The target was a YbgC/FadM family acyl-CoA thioesterase from Negativicutes: MIAIRDRVRFVETDMMGVVHHANYLRWFEMGRVAYLRAAGVELLDLMAHGVIFPITEVHVKYKNSCTFDDEFEVQTIMIEFSRAKMDFAYKVIRLADGVVLVEGRTRNLFTNQQGKIIRLDACYFDKINALFQQETAKE

The starting binder was a nanobody of 117 residues: QLQLVESGGGLVQAGGSMRLSCAASGSVEADASGWHRQAPGKQRELVAAIDFGLTYYDDSVKGRFTISRDNTKNTVYLQMNSLKVEDTAVYYCARVVLLFFNLKLYWGQGTQVTVSS

Predicted structure:
Amino acid sequence: MIAIRDRVRFVETDMMGVVHHANYLRWFEMGRVAYLRAAGVELLDLMAHGVIFPITEVHVKYKNSCTFDDEFEVQTIMIEFSRAKMDFAYKVIRLADGVVLVEGRTRNLFTNQQGKIIRLDACYFDKINALFQQETAKE
Amino acid sequence: QLQLVESGGGLVQAGGSMRLSCAASGSVEADASGWHRQAPGKQRELVAAIDFGLTYYDDSVKGRFTISRDNTKNTVYLQMNSLKVEDTAVYYCARVVLLFFNLKLYWGQGTQVTVSS
């Protein structure tokens, strides 16, 4: 499990002061990027080599709301990995009280900048797979 | 559309210092920013990155280069100290904008840095 912490921004809230549910998808993206960095894969390097990973499936369960300036933690695990795709699971927790705000899953495919599905090069695959195998062995 | 404008490049003596700046001409906050460089005859390489308050440096520049960000000016800086002839390259500012469904990578036009012995 890879964790990253942040604080709710004012721009992420609606007129009622509550975080709009679409912003949780952006927080899932933060979790994916943190996972790749933990594996030794820098986002800017990967994308400069023409690799992106758009979402093709999203499942979200909204459990509790949060408001401006709440601190939260995005917990991210890889549930499946191949040269063609990453399947992630997420949990977002409010730090002040440990309440689960949202749970989710995404499927991300590796593509080039034109959206064509590609196979991830061995240099990136080996790094991500090492973290994935290490995390899976703990379960 | 986000446009990136680099400044601060030029000619410098080995051992000298130089600061590159990259200003964004849009209202979109970047979640990841960085600098790449391309030396003659070499591939473009990531030099330094800053995202979510965490920094990355290529081993060839660690301890000599410092990336920083000024959110009020929407500007990213690369402070380059103890410059070597090997640092001669075109330096490109890069930014990633995290959209809800996709990532977009934006490049600056590049600024030449030439380090003379």

The site combined a hydrophobic surface, including target Met30, Val33, Leu43, Leu44 and Met47, with the charged Arg9, Arg26, Arg37 and Glu42. The nanobody met it with all three CDR loops and part of its framework. Numbering runs sequentially along each chain and follows no antibody scheme.

All structures and changes in binding described here were predicted, not measured. Each variant was compared with the template, the best design up to that point.

## Ala49 to Val

Binder Ala49, in CDR2, only grazed target Leu44. Substituting Val gave a predicted loss of binding. The variant could not be placed on the target with confidence, so crowding by the branched side chain was only a possible explanation.

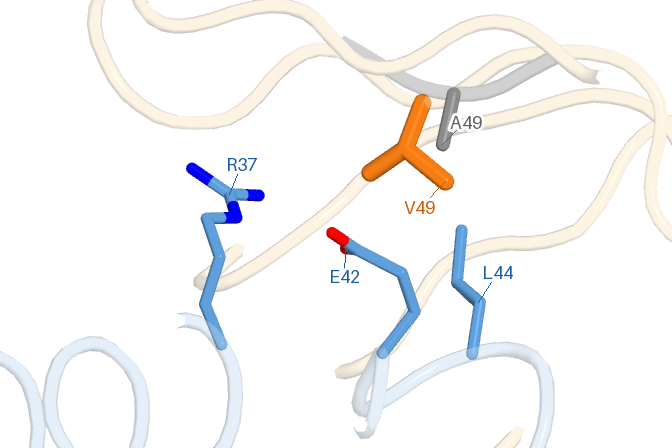
Ala49 to Val, with the old side chain in gray, the new one in orange, and target Arg37, Glu42 and Leu44 in blue. In every panel, a dashed line is a polar contact in that particular model; some don't hold up in repeat predictions, and the text doesn't count them.

## Val96 to Leu

In CDR3, binder Val96 rested against target Leu43, Leu44 and Met47. Lengthening it to Leu was expected to reduce affinity. No reliable model of the complex emerged, though the extra carbon may have disturbed a close fit.

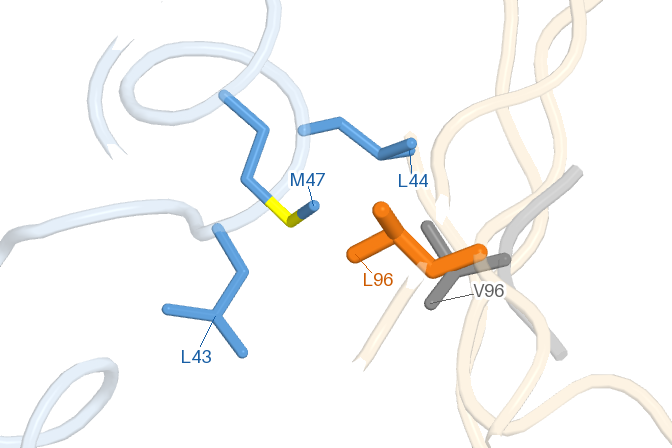
Val96 to Leu, beside target Leu43, Leu44 and Met47.

## Leu54 to Ser

Binder Leu54, in CDR2, lay against target Arg37. Replacing it with Ser was predicted to boost binding, and this variant became the template. The backbone of Ser54 formed a hydrogen bond to Arg37. Elsewhere, binder Asp51 no longer sat near the like charge of target Glu42, and binder Phe52 lost contact with target Ile4. Removing a bulky hydrophobic group may have let the loop settle better beside the arginine.

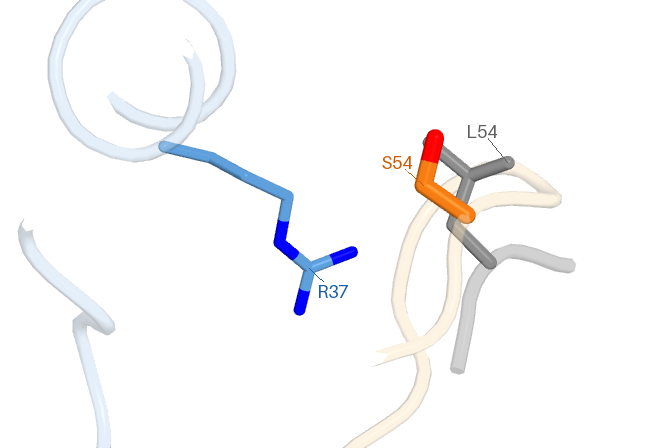
Leu54 to Ser, beside target Arg37.

## Glu29 to Thr

In the new template, binder Glu29 of CDR1 formed salt bridges with target Arg9 and Arg26. Substituting Thr left predicted binding about the same, and Glu was kept. Thr only brushed the two arginines, suggesting that the bridges added little net stability, as is common when water competes for charged groups.

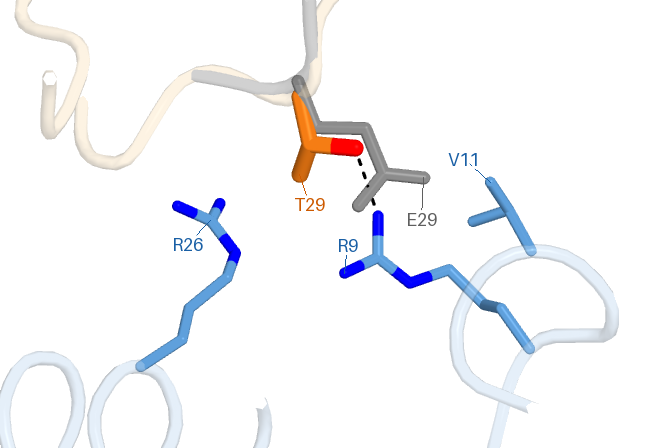
Binder Glu29 to Thr, near target Arg9, Val11 and Arg26.

## Phe52 to Leu

Binder Phe52, in CDR2, covered target Met30 and Val33. With Leu in its place, no clear change in affinity was expected, and the template stood. Leu touched Met30 alone, so a smaller hydrophobic contact apparently sufficed.

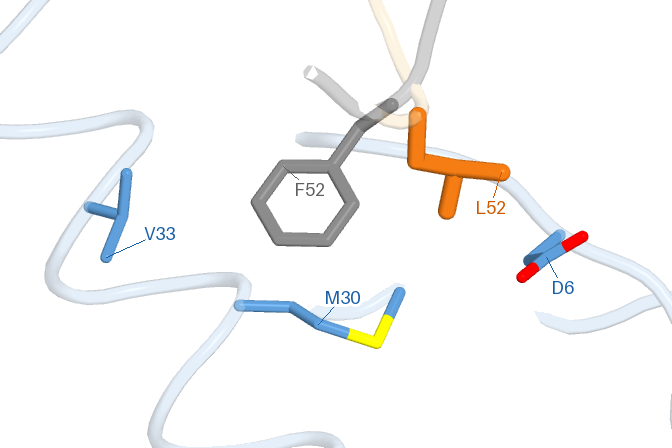
Phe52 to Leu, near target Asp6, Met30 and Val33.

## Phe100 to Ser

Binder Phe100, in CDR3, had no consistent contact with the target. Its substitution by Ser was predicted to be neutral and was not retained. Ser found no steady partner either, and neighbouring binder Phe101 lost its contact with target Ile55 at no evident cost.

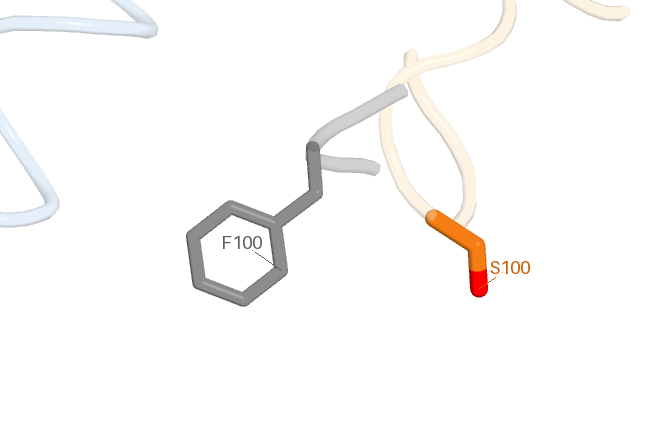
Phe100 to Ser, with the old binder overlaid on the new pose and no target residue close enough to draw.

## Phe100 to Ile

The same unengaged Phe100 was changed to Ile. Predicted affinity held level, and the template was unchanged. Ile made no lasting contact, and binder Phe101 again left target Ile55. Aromatic, polar and aliphatic side chains fared alike, probably because position 100 lay outside the interface.

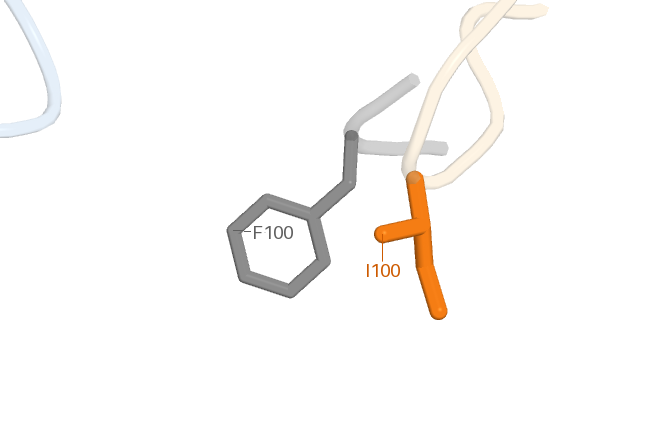
Phe100 to Ile, with the old binder overlaid on the new pose and no target residue within drawing range.

## Gly34 to Ala

Binder Gly34, in CDR1, lightly touched target Leu44. Adding a methyl group to make Ala brought a large predicted loss of binding. No trustworthy arrangement of the complex was found. There may have been no room for a side chain, or the backbone may have needed the flexibility of glycine.

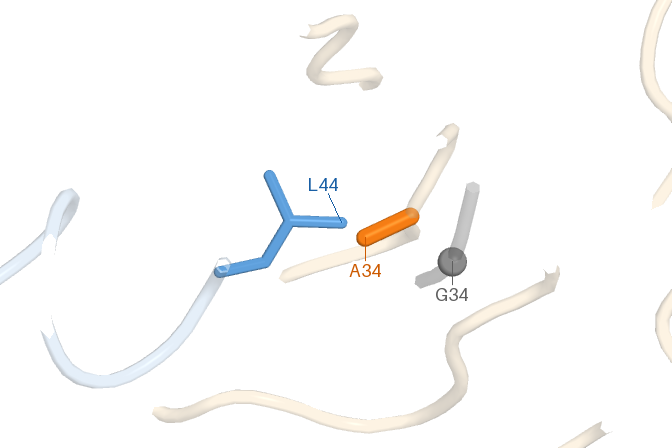
Gly34 to Ala, beside target Leu44.

## Ala49 to Glu

Binder Ala49 now made glancing contacts with target Arg37, Glu42 and Leu44. Glu at this position was predicted to diminish binding. It nevertheless formed a salt bridge with Arg37, leaned on Leu44 and hydrogen bonded to that residue's backbone, while binder Ala32 gained contact with target Leu43. The new carboxylate also lay near target Glu42. Repulsion and the cost of fitting a larger, charged group plausibly outweighed the added contacts.

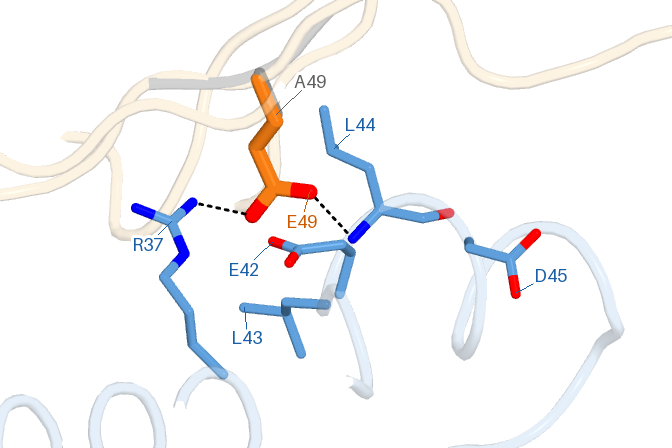
Ala49 to Glu, among target Arg37, Glu42, Leu43, Leu44 and Asp45.

## Ala49 to Ile

Binder Ala49, still just within reach of target Arg37, Glu42 and Leu44, was next replaced by Ile. This was expected to reduce affinity sharply, and the binding geometry was left uncertain. Since Val, Glu and Ile all ranked below Ala despite their differing chemistry, size was the likeliest shared problem.

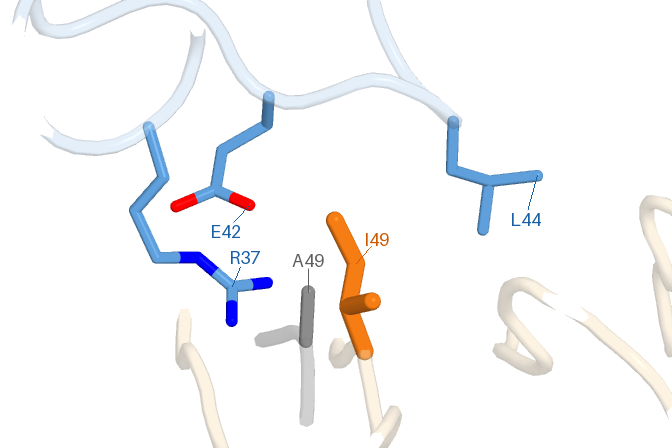
Ala49 to Ile, near target Arg37, Glu42 and Leu44.

## Glu29 to Met

Binder Glu29, paired with target Arg9 and Arg26, was exchanged for Met. Neither a gain nor a loss was predicted, so Glu stayed. Met lay along Arg9 without any salt bridge, again suggesting that the charge was dispensable.

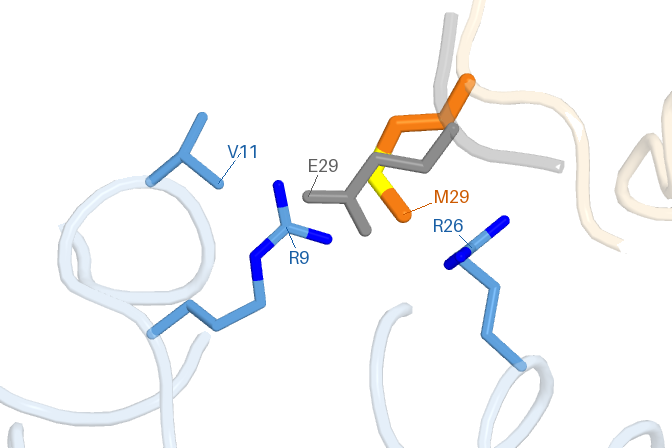
Binder Glu29 to Met, near target Arg9, Val11 and Arg26.

## Leu98 to Ile

Binder Leu98, in CDR3, contacted target Glu29. Its isomer Ile made little difference to predicted binding and was not adopted. The same contact persisted, so the position of the branch seemed unimportant.

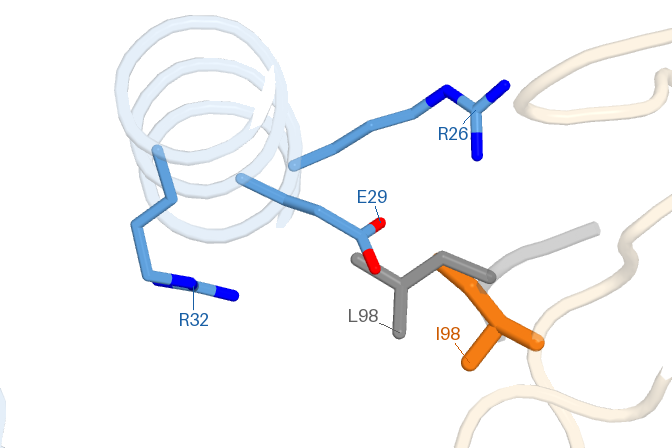
Leu98 to Ile, near target Arg26, Glu29 and Arg32.

## Val96 to Leu in the Ser54 template

Binder Val96, still against target Leu43, Leu44 and Met47, was changed to Leu in the current template. The result was again a predicted loss. Leu kept those partners, but binder Ala32 parted from target Leu44, binder Leu103 from target Phe53, and the hydrogen bond from binder Ser54 to target Arg37 disappeared. The longer side chain may have wedged the surfaces apart.

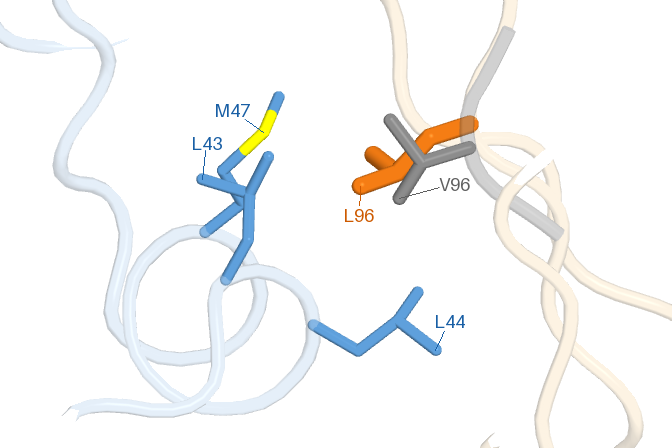
Val96 to Leu, with target Leu43, Leu44 and Met47.

## Ser54 to Gly

Binder Ser54, whose backbone hydrogen bonded to target Arg37, was trimmed to Gly. The substitution was expected to enhance affinity and was carried into the template. Gly54 lacked the hydrogen bond and only skimmed Arg37, while binder Phe52 regained target Ile4. The progression from Leu to Ser to Gly suggested that low bulk or loop freedom mattered more than that bond.

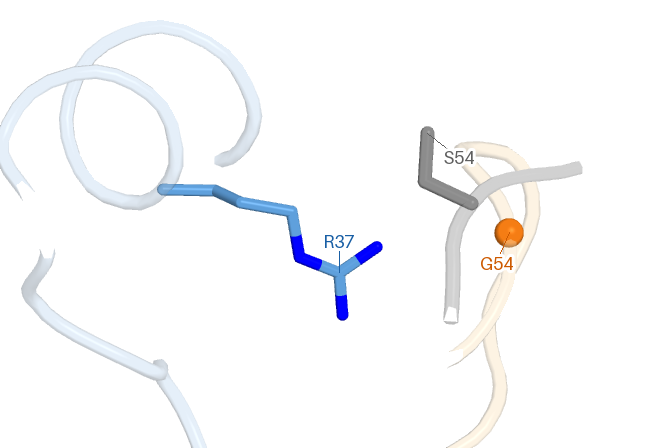
Ser54 to Gly, beside target Arg37.

## Asp31 to Phe

Binder Asp31, in CDR1, formed a salt bridge with target Arg26 but also sat near the negative charge of target Glu29. Substituting Phe produced a large predicted gain in binding, and the variant became the template. The ring nestled against target Glu29, Met30, Val33 and Leu43, although binder Ala32 lost contact with target Leu44 and binder Val96 with target Leu43. Covering this largely hydrophobic patch and removing the repulsion probably more than repaid the lost salt bridge.

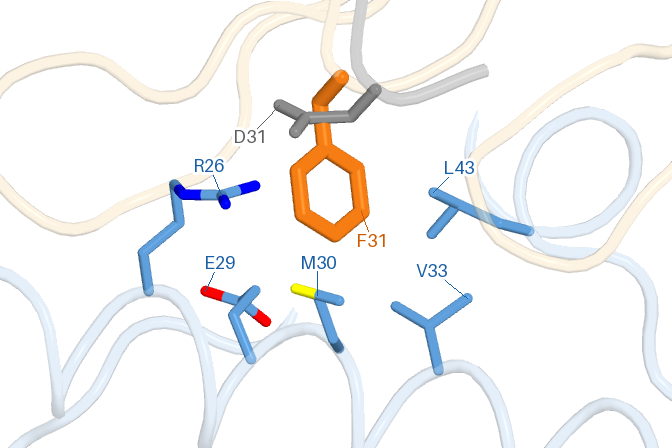
Asp31 to Phe, among target Arg26, Glu29, Met30, Val33 and Leu43.

## Glu29 to Asp

Binder Glu29, now bridged only to target Arg9, was shortened to Asp. Affinity was expected to stay much the same, and the template was retained. Asp preserved the salt bridge, in keeping with a position that tolerated varied side chains.

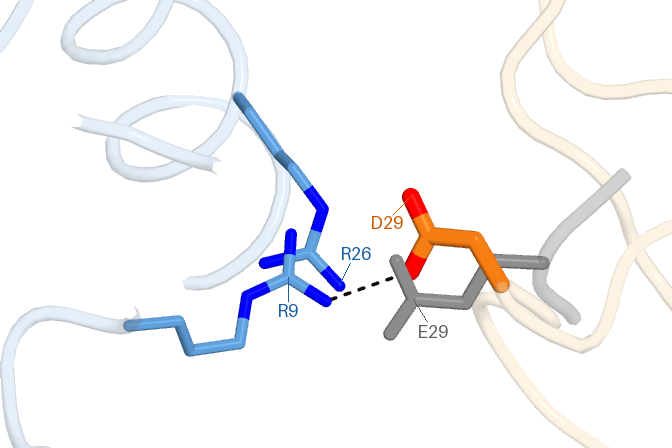
Binder Glu29 to Asp, near target Arg9 and Arg26.

## The final design and what the target favored

The best design overall carried Asp31 to Phe and Leu54 to Gly, with a confidently modelled interface and a large predicted gain over the start. Its sequence was: QLQLVESGGGLVQAGGSMRLSCAASGSVEAFASGWHRQAPGKQRELVAAIDFGGTYYDDSVKGRFTISRDNTKNTVYLQMNSLKVEDTAVYYCARVVLLFFNLKLYWGQGTQVTVSS

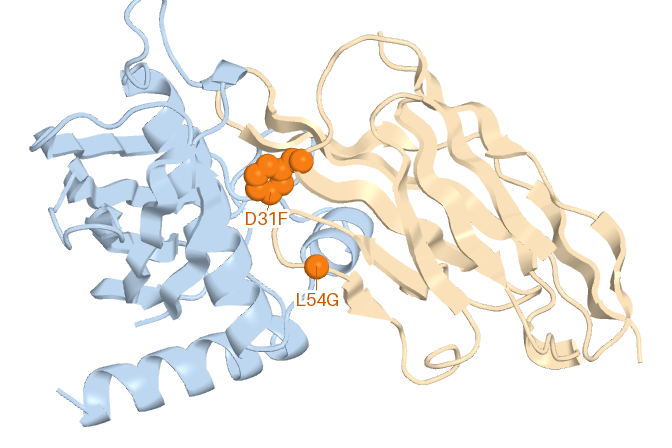
The final complex, with the target in pale blue, the binder in pale orange and side chains that differ from the start as orange spheres.

The predictions favored a binder that covered the target's hydrophobic helical surface. Binder Phe31 and a hydrophobic residue at 52 lay over the region around target Met30, while binder Val96, Leu103 and Leu105 gathered around target Met47. Framework His36, Leu46 and Trp107 extended the interface across target Leu44 and Ala48, and binder Asp51 paired with target Arg37. Of these binder positions, only 31, 52 and 96 were varied, so the roles of the others rested on modelled contacts alone.

Small residues were preferred elsewhere on the binder: Gly at 34 and 54, and Ala at 49. Binder positions 29, 98 and 100 accepted the substitutions tried without predicted benefit. The predictions argued against added bulk at 34, 49 or 96, all near target Leu44, and against acidic side chains close to target Glu29 or Glu42, even where they also formed a salt bridge.